Citrate lyase holo-[acyl-carrier protein] synthase from Negativicutes posed a problem of mixed chemistry. Its binding site set aliphatic side chains beside charged ones, so a binder had to cover nonpolar surface without stranding charges away from water. The starting design was a 67-residue minibinder. All structures and binding effects described here were computed, and none was measured.

Target sequence, possibly a single domain: MDTLFSGIEITLQEVLKNKEARAALQRELLAQYKAPIISFTINMPGQVKLSPASRFLHKTGLERLKKSLEAAGLSIHAIQTVENNTGPEAFFSVAAEARLLKKIACQVEDEDEVGRLFDMDVLAMDGVPISRTTLKLPQRKCFICEQVAAVCARSRRHTSAELLAKIKQIIMAVQG

Starting binder: MKEIFYNLSEKKLAEILEKLVKSGLLSFDDASALISVHSSEKREEYDFLFDKLEKAYKKYKKRKKKR

Predicted complex (target, then binder):
Amino acid sequence: MDTLFSGIEITLQEVLKNKEARAALQRELLAQYKAPIISFTINMPGQVKLSPASRFLHKTGLERLKKSLEAAGLSIHAIQTVENNTGPEAFFSVAAEARLLKKIACQVEDEDEVGRLFDMDVLAMDGVPISRTTLKLPQRKCFICEQVAAVCARSRRHTSAELLAKIKQIIMAVQG
Amino acid sequence: MKEIFYNLSEKKLAEILEKLVKSGLLSFDDASALISVHSSEKREEYDFLFDKLEKAYKKYKKRKKKR
Repeated sequence: MDTLFSGIEITLQEVLKNKEARAALQRELLAQYKAPIISFTINMPGQVKLSPASRFLHKTGLERLKKSLEAAGLSIHAIQTVENNTGPEAFFSVAAEARLLKKIACQVEDEDEVGRLFDMDVLAMDGVPISRTTLKLPQRKCFICEQVAAVCARSRRHTSAELLAKIKQIIMAVQG
Repeated sequence: MKEIFYNLSEKKLAEILEKLVKSGLLSFDDASALISVHSSEKREEYDFLFDKLEKAYKKYKKRKKKR
């Protein structure tokens, strides 16, 4: 096992509990700041979600997203991070139109191979995620083969080992 | 049979999924995705995941009957 991906394997009960906790926190932040949310996670395959790899990718994505929001002149009400065995998470409450936030989030996701490992959902005030299709934006690409990610996942084109090997290549290229 | 899975509570679904993953009949990533989309208004867009669930569950029940 590569130490870059080492960590505690999670259960499906932990996945469900995390889903519930994330939804509750999103509702609290929407009520508190009365602004849309960018909900950011890392697309890690397998049962280990918190690892040196996911921490590095998450730190990189946090820096890029914050920079992009600031470059757009947007006011960030709050950034809240959560770290547990289900993986690193972040929630940005941002004083902007949800559609603009989705465009910015998609630009960060699409910038390079690293960005394709980010999952930056934008929730409008009703708590519903804004889709790329609704905004007529390009669909997400697979981080291995440049195909549309949904098509690639549906067909199971890549094994877990292939996915992890590619993630390692992406991290090593960024670190130099 | 898909409608049965759509109508299960998320807790009950997760219990079934855990058994299928432990039996080697379903991948962890597919099970995680099923939890994510179960109550989604867009769950029909993920019909292929529910197809996988149905196939895995039928195999699981078949194994139990052979005992």

Mutations always refer to the binder, and each variant was compared with the current lead, initially the starting design.

## Variant 1

With p.Glu10Met, p.Leu17Ala and p.Glu18Asp, the binder was expected to bind less tightly. In helix 2, Met10 still lay against target Leu16 but could not keep glutamate's salt bridge to target Lys19. The shorter Asp18 scarcely reached target Leu12, which residue 17 only grazed before and after. Either loss could have contributed.

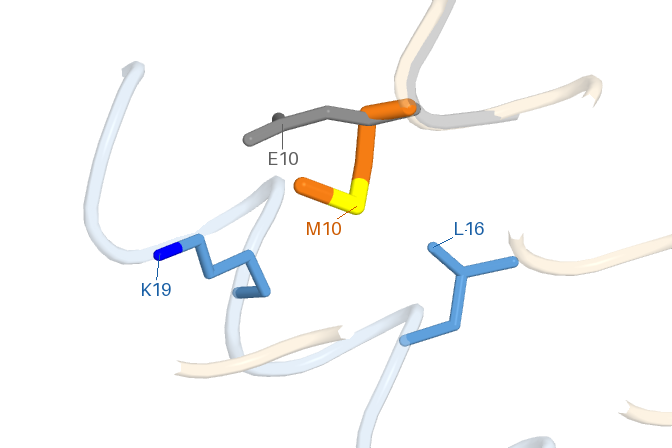
The p.Glu10Met site near target Leu16 and Lys19, with the old binder overlaid on the new pose (old side chain gray, new orange, target residues blue). Only one of the repeated predictions is pictured each time, with dashes for its possible hydrogen bonds; the discussion ignores those that don't recur across predictions.

## Variant 2

Under p.Glu10Asp, p.Lys11Glu and p.Ser36Asn, predicted binding went up, giving a new lead. Asp10 preserved the Lys19 salt bridge, while Glu11 sat near the like-charged target Glu20. In helix 3, Asn36 formed a hydrogen bond to target Arg22 that serine had lacked, and binder Ser32 settled against target Val15. These new contacts plausibly outweighed the repulsion.

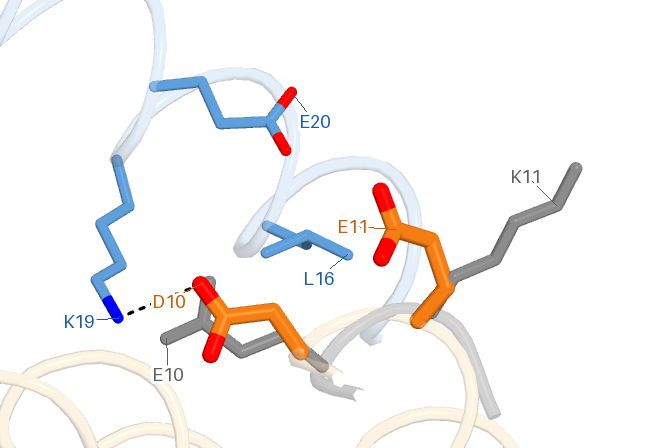
The p.Glu10Asp and p.Lys11Glu sites beside target Leu16, Lys19 and Glu20.

## Variant 3

For p.Glu15Leu, p.Glu18Phe and p.Phe28Tyr, the computed verdict was a loss. Residue 15 made no lasting contact, and Phe18 extended from target Leu12 to Gln13. In helix 3, Tyr28 hydrogen-bonded to the backbone of target Ile10 but gave up phenylalanine's contacts with Thr11 and Gly46. Binder Asp29 also lost its salt bridge to target Lys49, suggesting a disturbed fit along this loop.

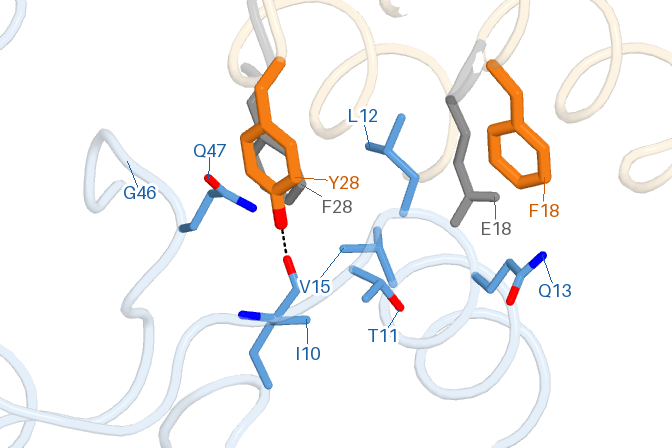
The p.Phe28Tyr and p.Glu18Phe sites with target Ile10, Leu12, Gln13 and Gln47.

## Variant 4

The pair p.Glu18Asp and p.Asp29Tyr was predicted to be detrimental relative to the current lead. Asp18 again drew back from target Leu12. Tyr29 rested on target Met44 and Pro45, but forfeited both the Lys49 salt bridge and a hydrogen bond to the Gly46 backbone. A neutral ring was probably a poor substitute for that carboxylate.

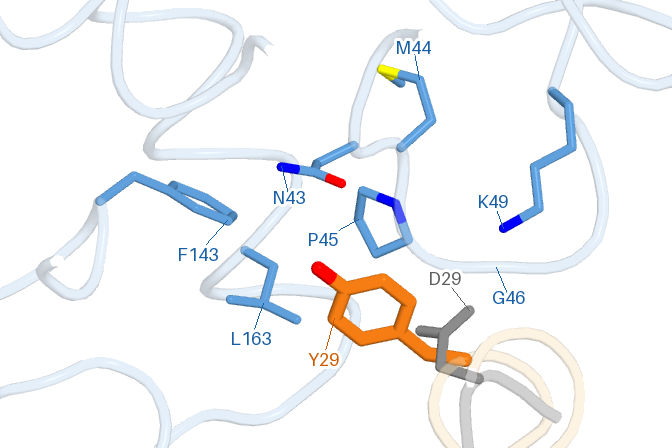
The p.Asp29Tyr site among target Met44, Pro45, Gly46 and Lys49.

## Variant 5

If p.Asp10Glu, p.Phe28Glu and p.Phe48Met were made together, predicted binding fell sharply. No reliable complex emerged, so the new contacts were unknown. Phe28 had covered target Ile10, Thr11, Leu12, Gly46 and Gln47, where a charge would probably be costly to bury. The loss of the Phe48 ring from target Ala153 and Arg154 may also have mattered.

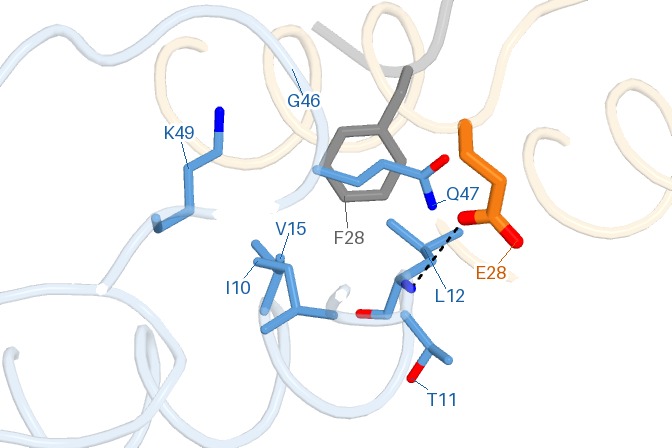
The p.Phe28Glu site with target Ile10, Thr11, Leu12 and Gln47.

## Variant 6

When p.Ala14Leu and p.Lys59Glu were introduced, predicted affinity rose, and both were carried forward. Ala14 in helix 2 had only brushed target Leu12, Gln13 and Leu16, whereas leucine nestled against all three. Residue 59 stayed clear of the target, making added hydrophobic burial the likelier explanation, although binder Phe28 lost touch with target Gly46.

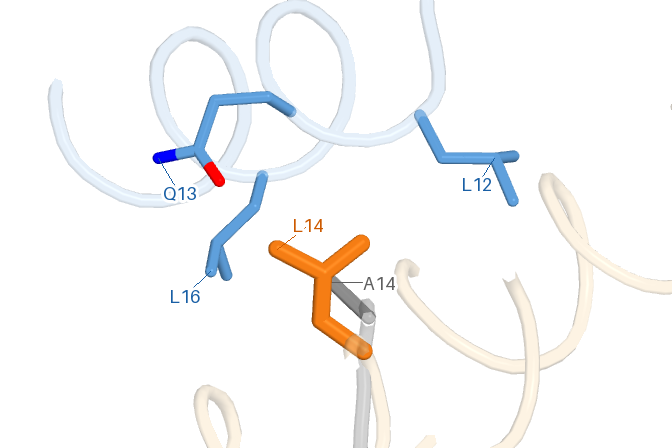
The p.Ala14Leu site beside target Leu12, Gln13 and Leu16.

## Variant 7

With p.Asp10Glu and p.Glu11Asp, the binder was expected to bind about as tightly, and the lead was unchanged. Glu10 reproduced aspartate's contacts, including the Lys19 salt bridge, so charge seemed to matter more than length here. Asp11 moved away from target Glu20 and just grazed Leu16, without evident benefit.

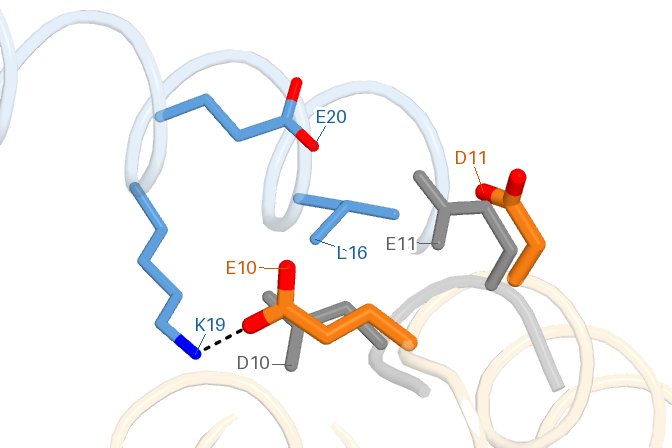
The p.Asp10Glu and p.Glu11Asp sites near target Leu16, Lys19 and Glu20.

## Variant 8

Following p.Glu11Arg and p.Ala31Pro, modelled binding went down steeply. Arg11 turned a repulsion into a salt bridge with target Glu20, and Pro31 still touched Leu12. However, the binder shifted, separating its Asp29 from target Pro45 and Lys49, and its Ser32 from Val15. Proline lacks the amide hydrogen that helices use and may have distorted helix 3.

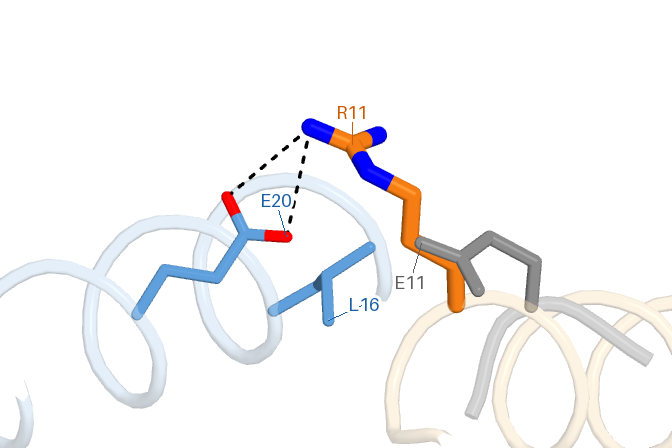
The p.Glu11Arg site with target Leu16 and Glu20.

## Variant 9

The computed verdict on p.Ser32Ala, p.Ser40Thr and p.Arg43Met was a gain, and this variant became the lead. Ala32 kept serine's contact with target Val15, Thr40 in the following loop lightly touched target Lys19, and residue 43 remained off the interface. Alanine suits both a helix and a nonpolar neighbour, but the contacts did not clearly explain the improvement.

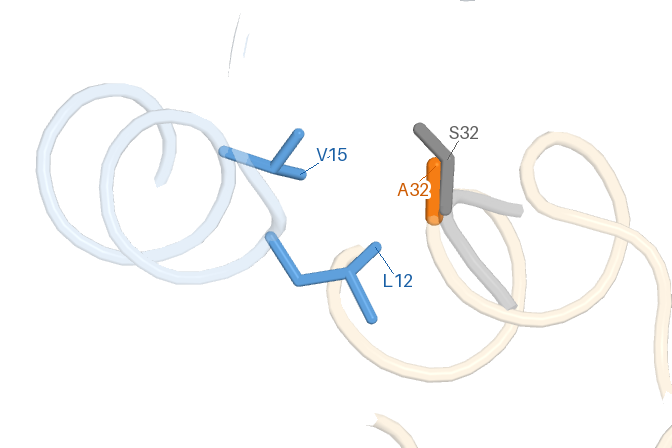
The p.Ser32Ala site next to target Leu12 and Val15.

## Variant 10

Together, p.Asn36Ile, p.Thr40Glu and p.Glu45Asn were likely to be detrimental to binding, according to the prediction. Ile36 hydrogen-bonded to target Lys19 through its backbone but could not retain the bond to Arg22. Residues 40 and 45 lost marginal contacts, while binder Asp10 and His38 both lost their links to Lys19. The polar network had apparently weakened.

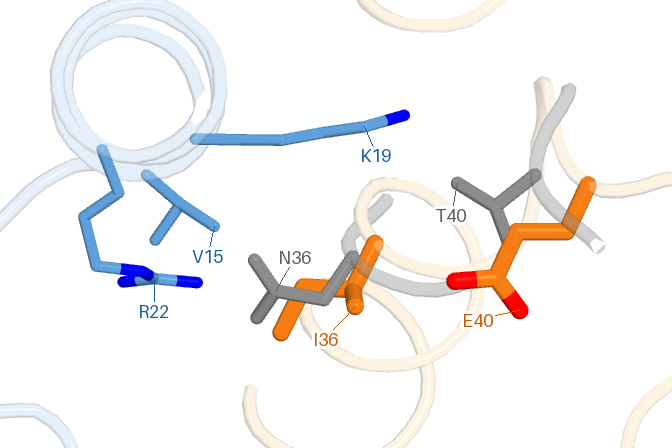
The p.Asn36Ile and p.Thr40Glu sites with target Val15, Lys19 and Arg22.

## Variant 11

If p.Ile4Tyr, p.Asn7Lys and p.Phe48Tyr were made, predicted binding stayed roughly level, and none was retained. The two helix 1 positions lay off the interface. In helix 4, Tyr48 kept the ring's contact with target Arg154 and added Ala153, suggesting room for a hydroxyl.

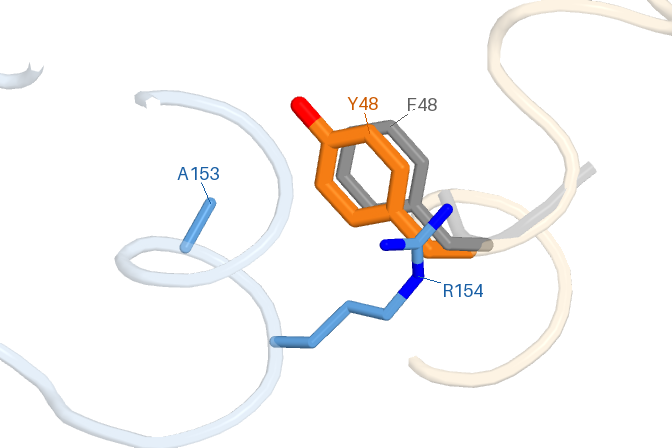
The p.Phe48Tyr site beside target Ala153 and Arg154.

## Variant 12

When p.Leu17Ile, p.Asp29Asn and p.Ile35Arg were introduced, predicted affinity dropped greatly, and no dependable pose was obtained. Ile35 had lain on target Leu12, Val15 and Leu16, so arginine would bring charge onto a hydrophobic patch beside Lys19. Asn29 would sacrifice the Lys49 salt bridge, and Ile17 might disturb the binder's own packing. These effects could not be separated.

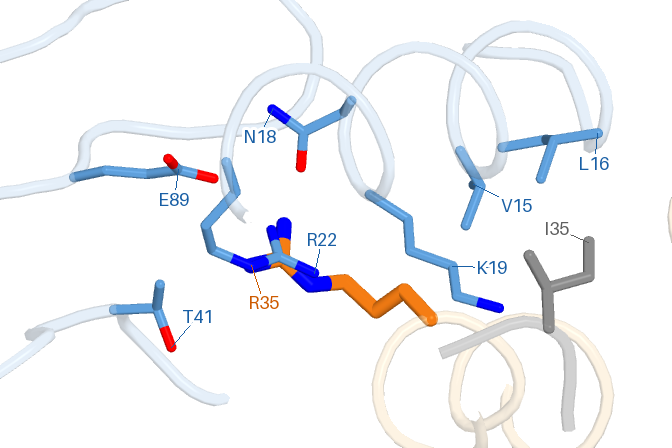
The p.Ile35Arg site overlaid on the earlier design's pose, near target Val15, Leu16, Lys19 and Arg22.

## Variant 13

With p.Glu18Leu, p.Asp30Glu and p.Ala31Met, the binder was expected to bind much as before, so the lead stood. Leu18 added target Gln13 to its Leu12 contact, Glu30 maintained aspartate's salt bridge with target Arg156, and Met31, like alanine, touched Leu12. The larger side chains seemed to be tolerated without reward.

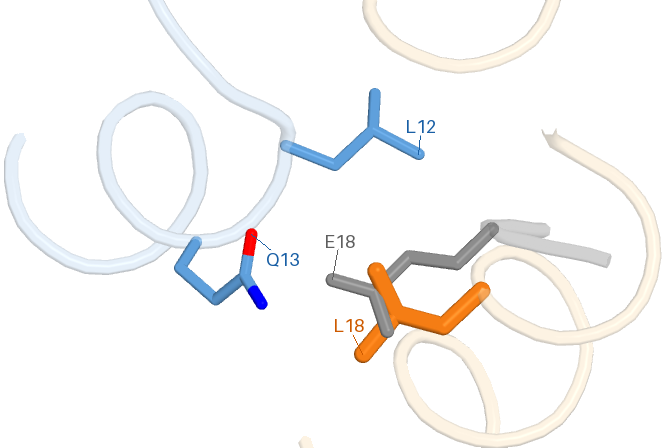
The p.Glu18Leu site against target Leu12 and Gln13.

## Variant 14

Under p.Glu18Val, p.Phe28Ser and p.Glu45Asp, modelled binding went down markedly. Ser28 kept only target Gln47, abandoning Ile10, Thr11 and Leu12. Val18 hardly reached Leu12, Asp45 lost a faint contact with target Ser131, and the binder changed position. Removal of the aromatic ring was the most plausible cause, consistent with variant 5.

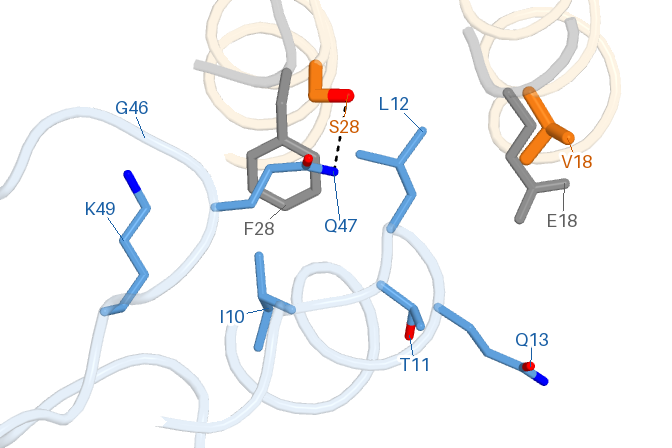
The p.Phe28Ser and p.Glu18Val sites with target Ile10, Thr11, Leu12 and Gln47.

## Variant 15

For p.Leu17Phe and p.Glu41Arg, the computed verdict was a large loss. Phe17, like leucine, only skimmed target Leu12, while Arg41 in the loop lost glutamate's contact with target Val128. The backbones of binder Ile35 and His38 both lost hydrogen bonds to target Lys19. Either the added bulk or the reversed charge may have displaced this segment.

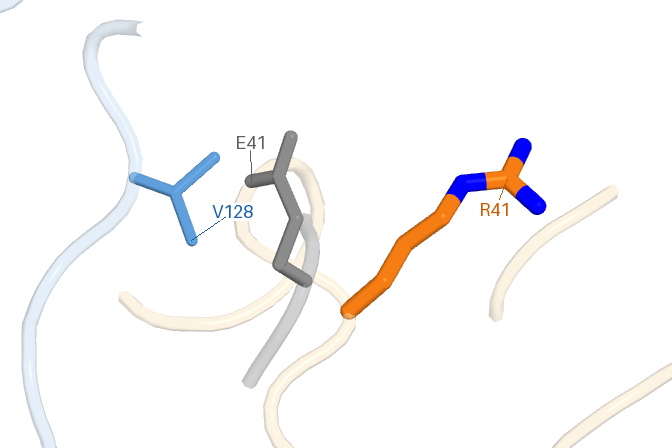
The p.Glu41Arg site near target Val128.

## The resulting design

Variant 9, which accumulated the mutations of variants 2, 6 and 9, was the best overall. It was predicted to bind far better than the starting design, with a confidently modelled interface.

Final binder: MKEIFYNLSDEKLLEILEKLVKSGLLSFDDAAALINVHSTEKMEEYDFLFDKLEKAYKEYKKRKKKR

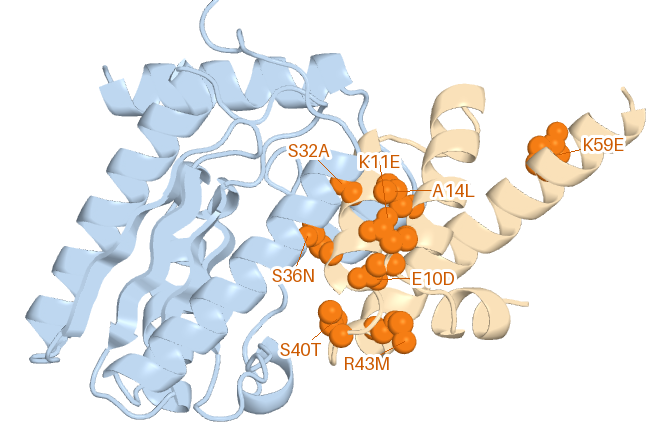
The final complex, with the target pale blue, the binder pale orange and side chains differing from the start shown as orange spheres.

The predictions favored hydrophobic cover for target Leu12, Val15 and Leu16, supplied by binder Leu14, Phe28 and Ile35, with alanine sufficient at 31 and 32. Around this core, they favored an acid at binder position 10 for target Lys19, Asp29 for Lys49 and the Gly46 backbone, and Asn36 for Arg22. The better designs also held an acid at 30 near target Arg156, an aromatic ring at 48 against Arg154, and backbone hydrogen bonds to Lys19.

Because mutations were always combined, the cautions remained inferences. The predictions argued against small or charged residues at 28, arginine at 35 or 41, proline at 31, replacing Leu17, shortening residue 18, and removing the charge at 10 or 29.